Researcher: The target is a bacterial YgjP-like metallopeptidase domain-containing protein: MAWALRLRVNPKIIRVQEMRRKWGSCSSSGIVTLALDLMEQDDSFQDYVIVHELLHLRFPTHGKMFKALMTAHVPGWRKHDINR

The starting binder is a nanobody: QVQLQESGGGSVQPGGSLTLSCAASGYTLRIAAMGWFRQAPGKENEGVAAIAPIIGSTTYADSVKGRFTISRDNAKDTVYLRMNSLKPEDTAIYYCASSRVWTAGGTNYDYWGQGTQVTVSS

Predicted structure:
């Protein structure tokens, strides 16, 4: 699935590395980082993390628009929004 | 330990088609930057096609646009290069490459396969 087309985002860098305290991050400069061990999680959790970080390319905070788009693209996403 | 293995090379007449495969192990392709490169006798290594992780954006060398298609099957951890309307100048060793870091302006690849020969001649 081509998330960039569905979410209308244009990351500059996508990288995978070891992360101990987060499953992913998004910088204001367009760098999306995903935890290496995210790939060991189930597909729905991977989708949650990926969409969450990609949306930060357009919406820096967890405001109403961010949450509306999360709900539209990852139905039931709030069940993943725990345990870091 | 990341390993890439190409297959599907061979000999074909001009105008023919081949599909190359690159199987990955020790690495999930969903998050990998993947590319195909080729090296013809007496020439430098050339990027042919690339596909971005996650977002799935594709790019192609001008010399292969409209004839070659890169695709990815995440369930099989395999990337493909479908080559149509092959020409003698497409004769080369084709390499699969991957990286954990994708850059929109150009990616440096860290892992390389052994290569598979494609020969296009009468």
């Amino acid at each position: 699935m081509a998330w960039a087309l569905r979410l209308r985002v244009n990351p500059k860098i996508i990288r995978v590395q070891e992360m101990r305290r987060k499953w992913g991050s998004c910088s204001s400069s367009g760098i999306v980082t995903l935890a290496l061990d995210l790939m060991e999680q189930d597909d729905s959790f991977q989708d949650y993390v990926i969409v969450h970080e990609l949306l930060h390319l357009r919406f820096p905070t967890h405001g109403k628009m961010f949450k509306a788009l999360m709900t539209a693209h990852v139905p039931g996403w709030r069940k993943h929004d725990i345990n870091r | 330990q990341v390993q890439l293995q190409e297959s599907g090379g061979g000999s074909v007449q001009p105008g023919g088609s081949l599909t190359l495969s690159c199987a990955a192990s020790g690495y999930t392709l969903r998050i990998a930057a993947m590319g195909w490169f080729r090296q013809a006798p007496g020439k430098e290594n050339e990027g042919v096609a690339a596909i971005a992780p996650i977002i799935g954006s594709t790019t192609y060398a001008d010399s292969v646009k409209g004839r070659f298609t890169i695709s990815r099957d995440n369930a099989k951890d395999t990337v493909y290069l479908r080559m149509n309307s092959l020409k003698p100048e497409d004769t080369a060793i084709y390499y699969c490459a991957s990286s954990r870091v994708w850059t929109a302006g150009g990616t440096n690849y860290d892992y390389w396969g052994q290569g598979t020969q494609v020969t296009v001649s009468s």

Where do they meet?

Modeller: All structures and outcomes here are computed, with no experimental measurements behind them. Numbering is sequential along each chain, not an antibody scheme.

The site combines an exposed strand edge with a largely hydrophobic surface. In the binder's CDR3, Arg100, Trp102 and Ala104 form backbone hydrogen bonds with target Val16, Ile14 and Lys12, respectively. CDR2 makes nonpolar contacts through Pro53, Ile54 and Ile55. In CDR1, Thr28 and Ile31 rest against target Met39, while Arg30 reaches polar residues on a target helix.

Researcher: Binder Arg30 hydrogen-bonds to target Gln46 and forms a salt bridge with Asp47, and binder Trp102 lies against target Pro11 and Ile14. Is leucine in place of Arg30, with phenylalanine in place of Trp102, likely to strengthen binding?

Modeller: No, it is predicted to weaken it greatly. The mutant has no reliable bound position. Losing the salt bridge and shrinking the aromatic ring could both matter, but their effects cannot be separated.

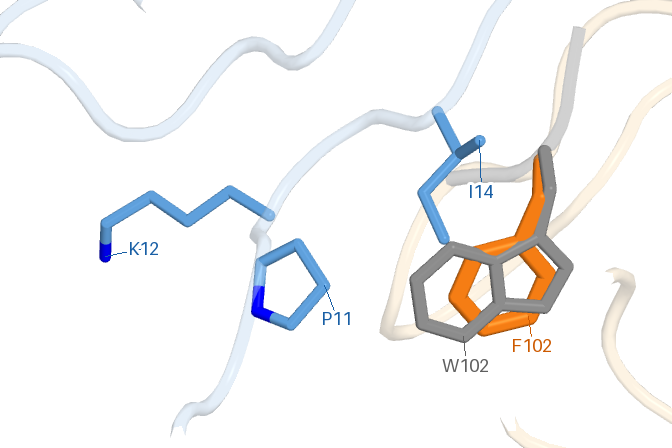
Phenylalanine in place of Trp102 near target Pro11, Lys12 and Ile14, with the old side chain gray, the new one orange and target residues blue. Dashes in these pictures mark polar contacts in a single prediction; the text counts only contacts that most of the models share.

Researcher: Binder Ile55 touches target Ala4, Pro11 and Ile14, while binder Arg100 offers just its backbone bond. If the binder carried leucine in place of Ile55 and tyrosine in place of Arg100, would binding get stronger?

Modeller: Yes, it is expected to get stronger, and both mutations enter the parent sequence. Leu55 keeps the same partners. Tyr100 retains the backbone bond and adds packing against target Val16 and Leu36, though binder Ile54 loses target Leu34. The ring plausibly suits this nonpolar patch better than arginine, but neither mutation is tested alone here.

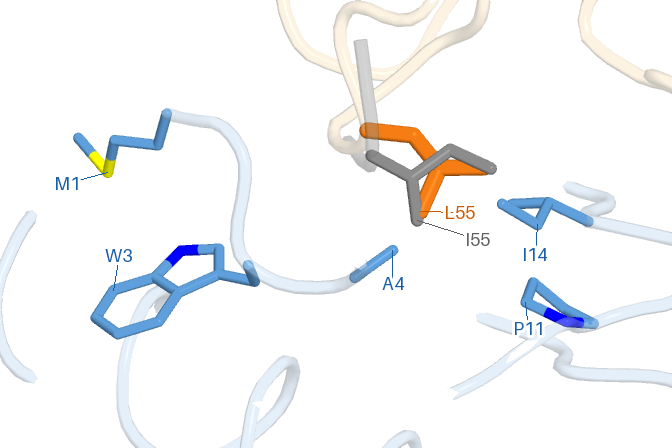
Leucine in place of Ile55, near target Ala4, Pro11 and Ile14.

Researcher: Binder Ile54 rests on target Ile50. If we put lysine in place of Ile54, do we lose affinity?

Modeller: Yes, predicted affinity falls sharply, and no convincing complex emerges. Lysine probably brings a charge into hydrophobic surroundings that cannot compensate for stripping away its water.

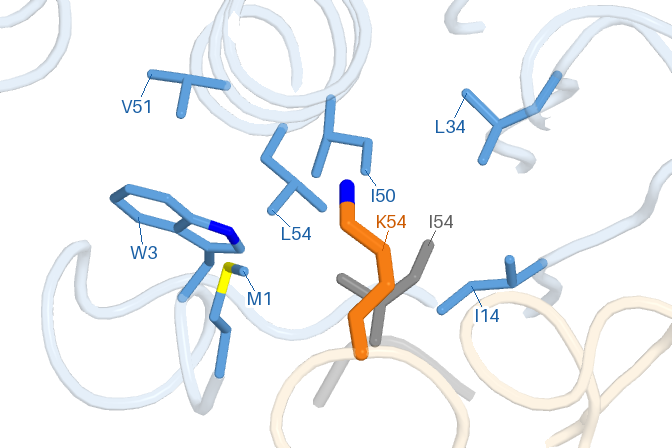
Lysine in place of Ile54, overlaid on the parent's pose near target Leu34, Ile50 and Leu54.

Researcher: Binder Ile31 touches target Val16 and Met39, and binder Leu55 touches target Ala4, Pro11 and Ile14. Can threonine in place of Ile31, with isoleucine in place of Leu55, be regarded as beneficial?

Modeller: No, the pair is predicted to be detrimental. Both positions keep their partners, Ile55 adds target Leu54, and binder Ile54 regains target Leu34, so the contacts do not explain the decline. Threonine's polarity is one possible cost.

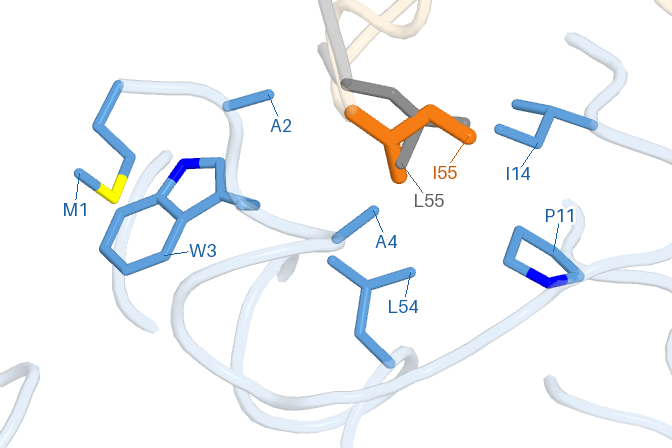
Isoleucine in place of Leu55, near target Ala4, Pro11, Ile14 and Leu54.

Researcher: Binder Gly56 has no consistent partner, while Trp102 covers target Pro11 and Ile14. Is the mutant with histidine in place of Gly56 and phenylalanine in place of Trp102 predicted to be the better binder?

Modeller: No, predicted much worse. His56 hydrogen-bonds to the backbone of target Met1. Phe102 keeps its backbone bond and packing with target Ile14 but loses Pro11. The smaller ring may cover too little, or replacing glycine may strain CDR2.

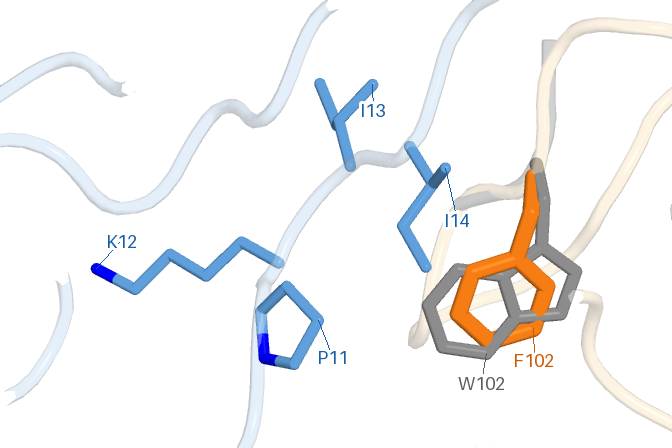
Phenylalanine in place of Trp102, beside target Pro11, Ile13 and Ile14.

Researcher: Binder Ile31 sits against target Val16 and Met39. Evaluate tyrosine in place of Ile31: better binder, worse binder, or equivalent?

Modeller: A better binder, as modelled, so Tyr31 joins the parent sequence. It keeps both partners, extends to target Leu34 and Ile50, and hydrogen-bonds to target Gln46. Its ring seems to fill a hydrophobic hollow while its hydroxyl meets the polar rim. Nearby, binder Ile54, Tyr100 and Trp102 gain target Leu34, Met39 and Ile13, respectively, while binder Arg30 gives up a contact with target Met39.

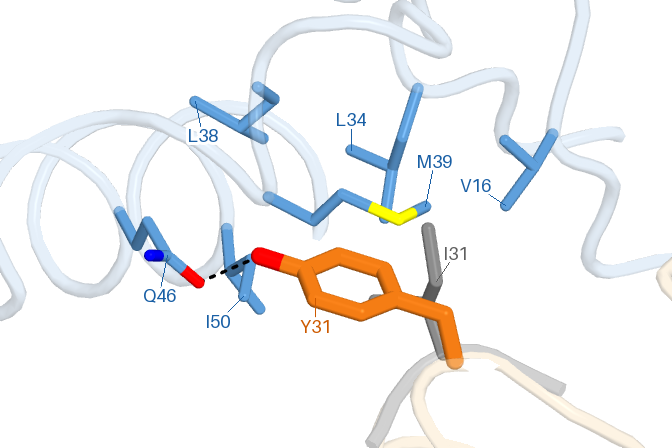
Tyrosine in place of Ile31, among target Val16, Leu34, Met39, Gln46 and Ile50.

Researcher: With binder Tyr31 now spanning that hollow, is alanine in place of Tyr31 likely to strengthen binding?

Modeller: No, the prediction is weaker binding. Ala31 reaches only target Met39, which binder Tyr100 stops touching. A methyl group is presumably too small to replace the ring, and it offers no hydrogen bond.

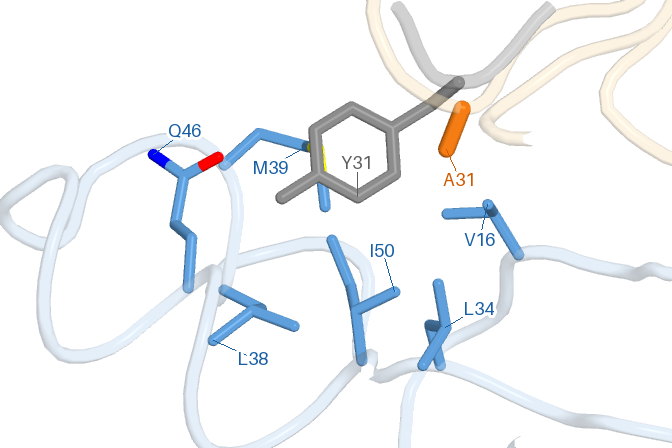
Alanine in place of Tyr31, among target Val16, Leu34, Met39 and Gln46.

Researcher: Alongside Tyr31 in the hollow, binder Leu55 now touches target Ala4, Val9 and Pro11. If the binder carried lysine in place of Tyr31 and glycine in place of Leu55, would binding get stronger?

Modeller: No, it is expected to weaken severely instead. The mutant cannot be placed with confidence. A charge in the hollow and a missing hydrophobic side chain in CDR2 are both plausible causes.

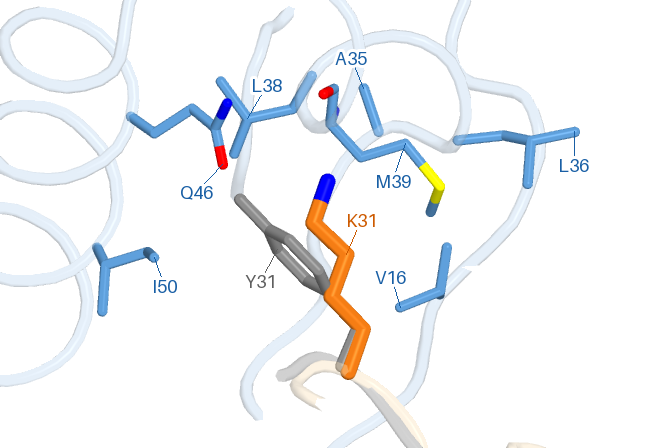
Lysine in place of Tyr31, overlaid on the parent's pose near target Val16, Met39 and Gln46.

Researcher: Binder Tyr100 lies against target Val16 and Met39, and binder Val101 against target Arg15. If we put lysine in place of Tyr100 and aspartate in place of Val101, do we lose affinity?

Modeller: Yes, computed affinity drops steeply, with no dependable binding arrangement. Aspartate beside target Arg15 might look attractive, but a nearby opposite charge guarantees no salt bridge, and both mutations probably sacrifice packing.

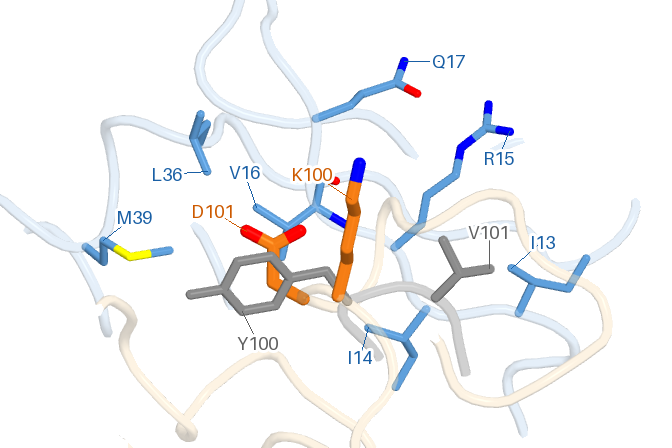
Lysine in place of Tyr100 and aspartate in place of Val101, overlaid on the parent's pose near target Arg15, Val16 and Met39.

Researcher: Binder Tyr100 holds target Val16 through both backbone and side chain. Can asparagine in place of Tyr100 be regarded as beneficial for engaging the target?

Modeller: No, it is predicted to be strongly detrimental. The backbone bond survives, but packing against target Val16 and Met39 disappears. This single mutation suggests that the ring contributes substantially beyond the strand pairing.

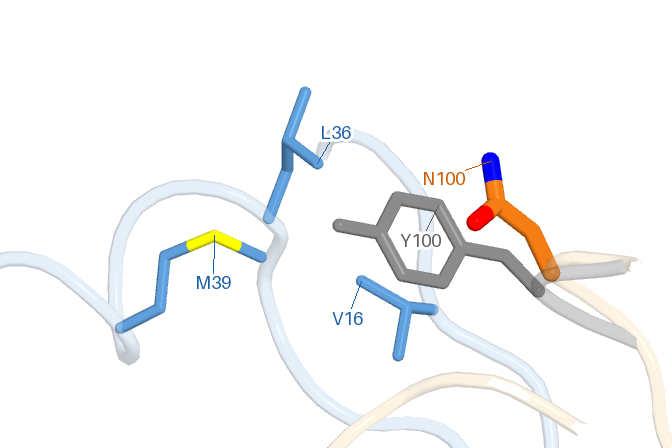
Asparagine in place of Tyr100, near target Val16, Leu36 and Met39.

Researcher: Binder Tyr31 and Tyr100 both touch target Val16 and Met39. Is the mutant with serine in place of Tyr31 and phenylalanine in place of Tyr100 predicted to bind better?

Modeller: No, predicted far worse. Ser31 keeps those two partners but loses target Leu34, Ile50 and Gln46. Phe100 still holds target Val16 but loses Met39, and binder Trp102 loses target Ile13. The emptied hollow probably contributes, so phenylalanine cannot be judged separately.

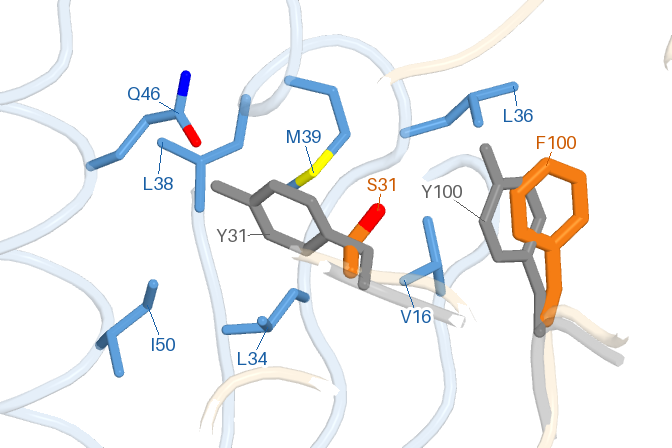
Serine in place of Tyr31 and phenylalanine in place of Tyr100, near target Val16, Leu34 and Met39.

Researcher: Take the same tyrosines, which share target Val16 and Met39. Evaluate glycine in place of Tyr31 with lysine in place of Tyr100: better, worse, or equivalent?

Modeller: A much worse binder, by prediction. Gly31 only grazes those residues, and Lys100 keeps just the backbone bond. Removing both rings appears to leave this nonpolar patch largely uncovered.

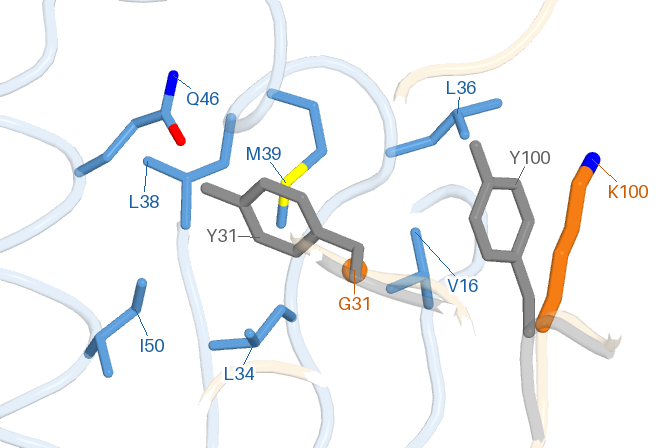
Glycine in place of Tyr31 and lysine in place of Tyr100, near target Val16, Met39 and Ile50.

Researcher: Binder Thr103 only brushes target Lys12 and Ile13. Is tryptophan in place of Thr103 likely to strengthen binding?

Modeller: No, modelled binding weakens. Trp103 does settle against target Ile13, so the contacts leave this unexplained. An added contact need not be a net gain.

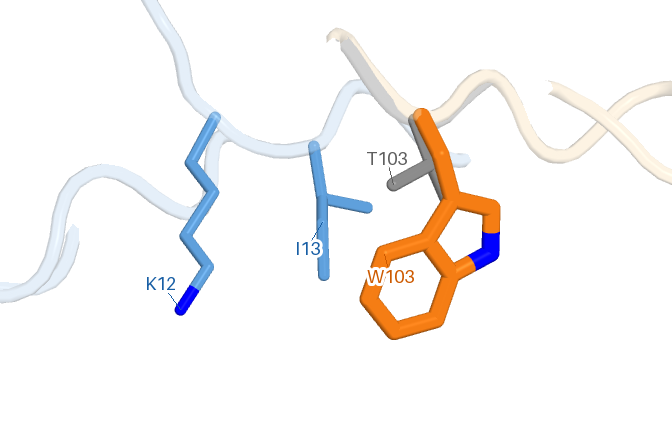
Tryptophan in place of Thr103, beside target Lys12 and Ile13.

Researcher: Binder Tyr31 fills the hollow and bonds to target Gln46. If the binder carried arginine in place of Tyr31, would binding get stronger?

Modeller: No, it is predicted to become far weaker, with no trustworthy pose. Arginine has length and hydrogen-bond donors, but its charge probably fits poorly among target Val16, Leu34 and Ile50.

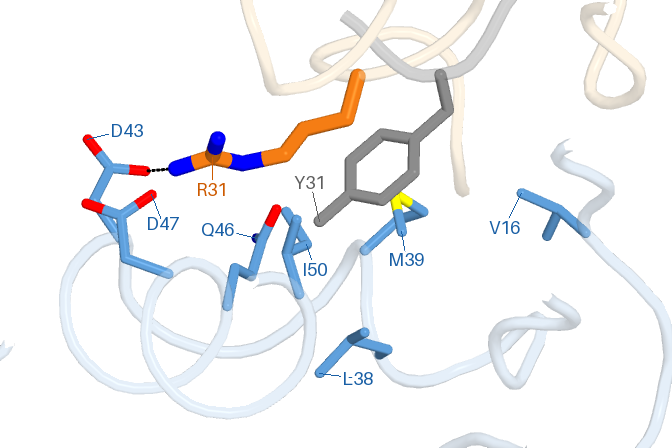
Arginine in place of Tyr31, near target Val16, Met39, Gln46 and Ile50.

Researcher: Binder Arg30 engages target Gln46 and Asp47, and binder Leu55 meets target Ala4, Val9 and Pro11. With aspartate in place of Arg30 and tryptophan in place of Leu55, do we lose affinity?

Modeller: Yes, expected affinity falls a long way. Asp30 finds no lasting partner, perhaps repelled by target Asp47. Trp55 shifts to target Ala2 and Trp3, forming a backbone bond with Ala2, and binder Tyr31 trades target Ile50 for Leu38. Charge reversal, added bulk or both could be responsible.

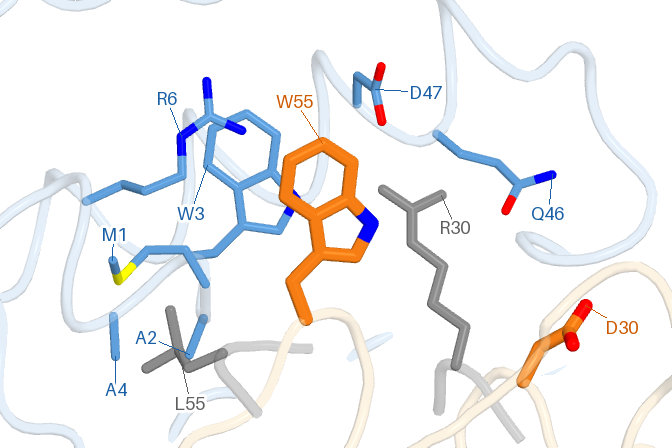
Tryptophan in place of Leu55 and aspartate in place of Arg30, with target Ala2, Trp3, Gln46 and Asp47.

Researcher: Binder Tyr31 occupies the hollow, and Val101 leans on target Arg15. Can aspartate in place of Tyr31, with glutamate in place of Val101, be regarded as beneficial?

Modeller: No, the pair is computed to be highly detrimental, and the binder's placement becomes uncertain. Burying a carboxylate in the hollow would likely be costly; glutamate's own effect is unresolved.

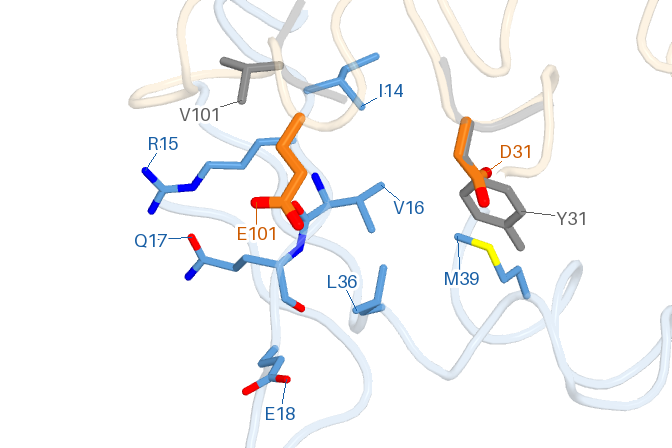
Aspartate in place of Tyr31 and glutamate in place of Val101, overlaid on the parent's pose near target Arg15, Val16 and Met39.

Researcher: Binder Leu55 contacts target Ala4, Val9 and Pro11. Is the mutant with valine in place of Leu55 predicted to be the better binder?

Modeller: No, predicted worse. Val55 keeps target Ala4 but exchanges Val9 and Pro11 for target Ile14 and Leu54. Leucine, which is longer and branches farther from the backbone, may fit the target's loop better.

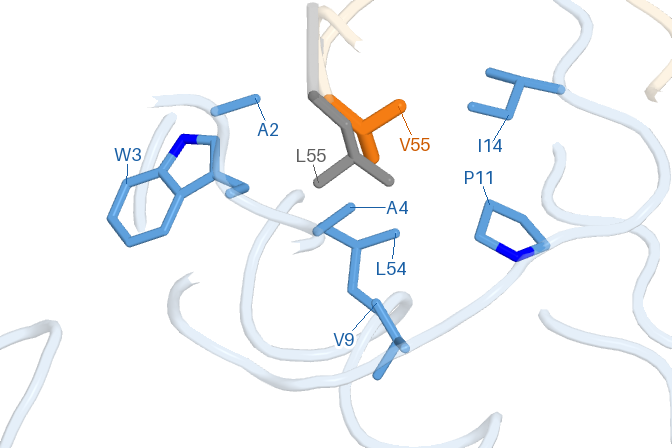
Valine in place of Leu55, among target Ala4, Val9, Pro11, Ile14 and Leu54.

Researcher: Binder Tyr31 reaches target Val16, Leu34, Met39, Gln46 and Ile50. Evaluate glycine in place of Tyr31 alone: better, worse, or equivalent?

Modeller: A worse binder, as predicted. Gly31 hardly reaches target Val16 and Met39, while binder Tyr100 loses target Met39 and binder Trp102 loses target Ile13. Tyr31 may therefore also help seat CDR3.

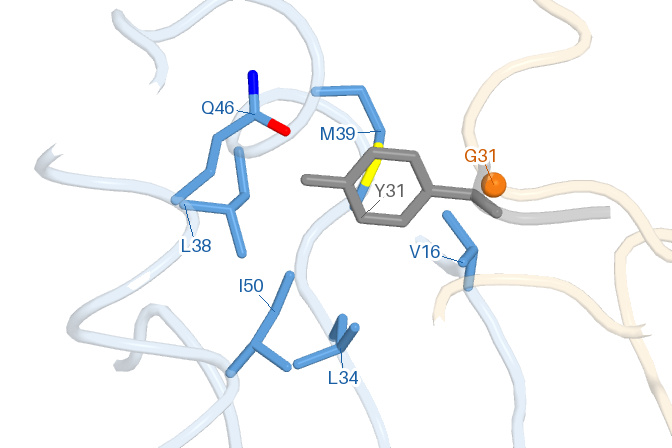
Glycine in place of Tyr31, among target Val16, Leu34, Met39, Gln46 and Ile50.

Researcher: Which design comes out best overall?

Modeller: The one with tyrosine in place of Ile31, leucine in place of Ile55 and tyrosine in place of Arg100: QVQLQESGGGSVQPGGSLTLSCAASGYTLRYAAMGWFRQAPGKENEGVAAIAPILGSTTYADSVKGRFTISRDNAKDTVYLRMNSLKPEDTAIYYCASSYVWTAGGTNYDYWGQGTQVTVSS

It is predicted to bind far better than the starting design, with moderate confidence in the modelled interface.

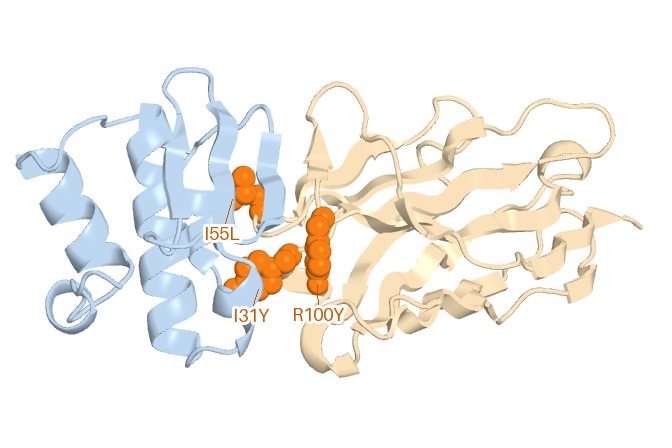
The whole final complex, with the target pale blue, the binder pale orange and side chains that differ from the start as orange spheres.

Researcher: What does this target want from a binder?

Modeller: The predictions favor a CDR3 that pairs its backbone with target Lys12, Ile14 and Val16, surrounded by well-fitted hydrophobic side chains. Single mutations give the clearest support to binder Tyr31, for filling the hollow and bonding to target Gln46; binder Tyr100, for covering target Val16 and Met39; and, in CDR2, nonpolar Ile54 and leucine over valine at 55. They also favor keeping the binder's Arg30 for its salt bridge to target Asp47, and its Val101 and large aromatic Trp102 for packing, although that evidence comes only from paired mutations.

They argue against charge at binder positions 31 and 54, small residues at 31, polar replacements for the ring at 100, and tryptophan at 103. Backbone pairing alone appears insufficient without side chains that cover the nonpolar surface beside it.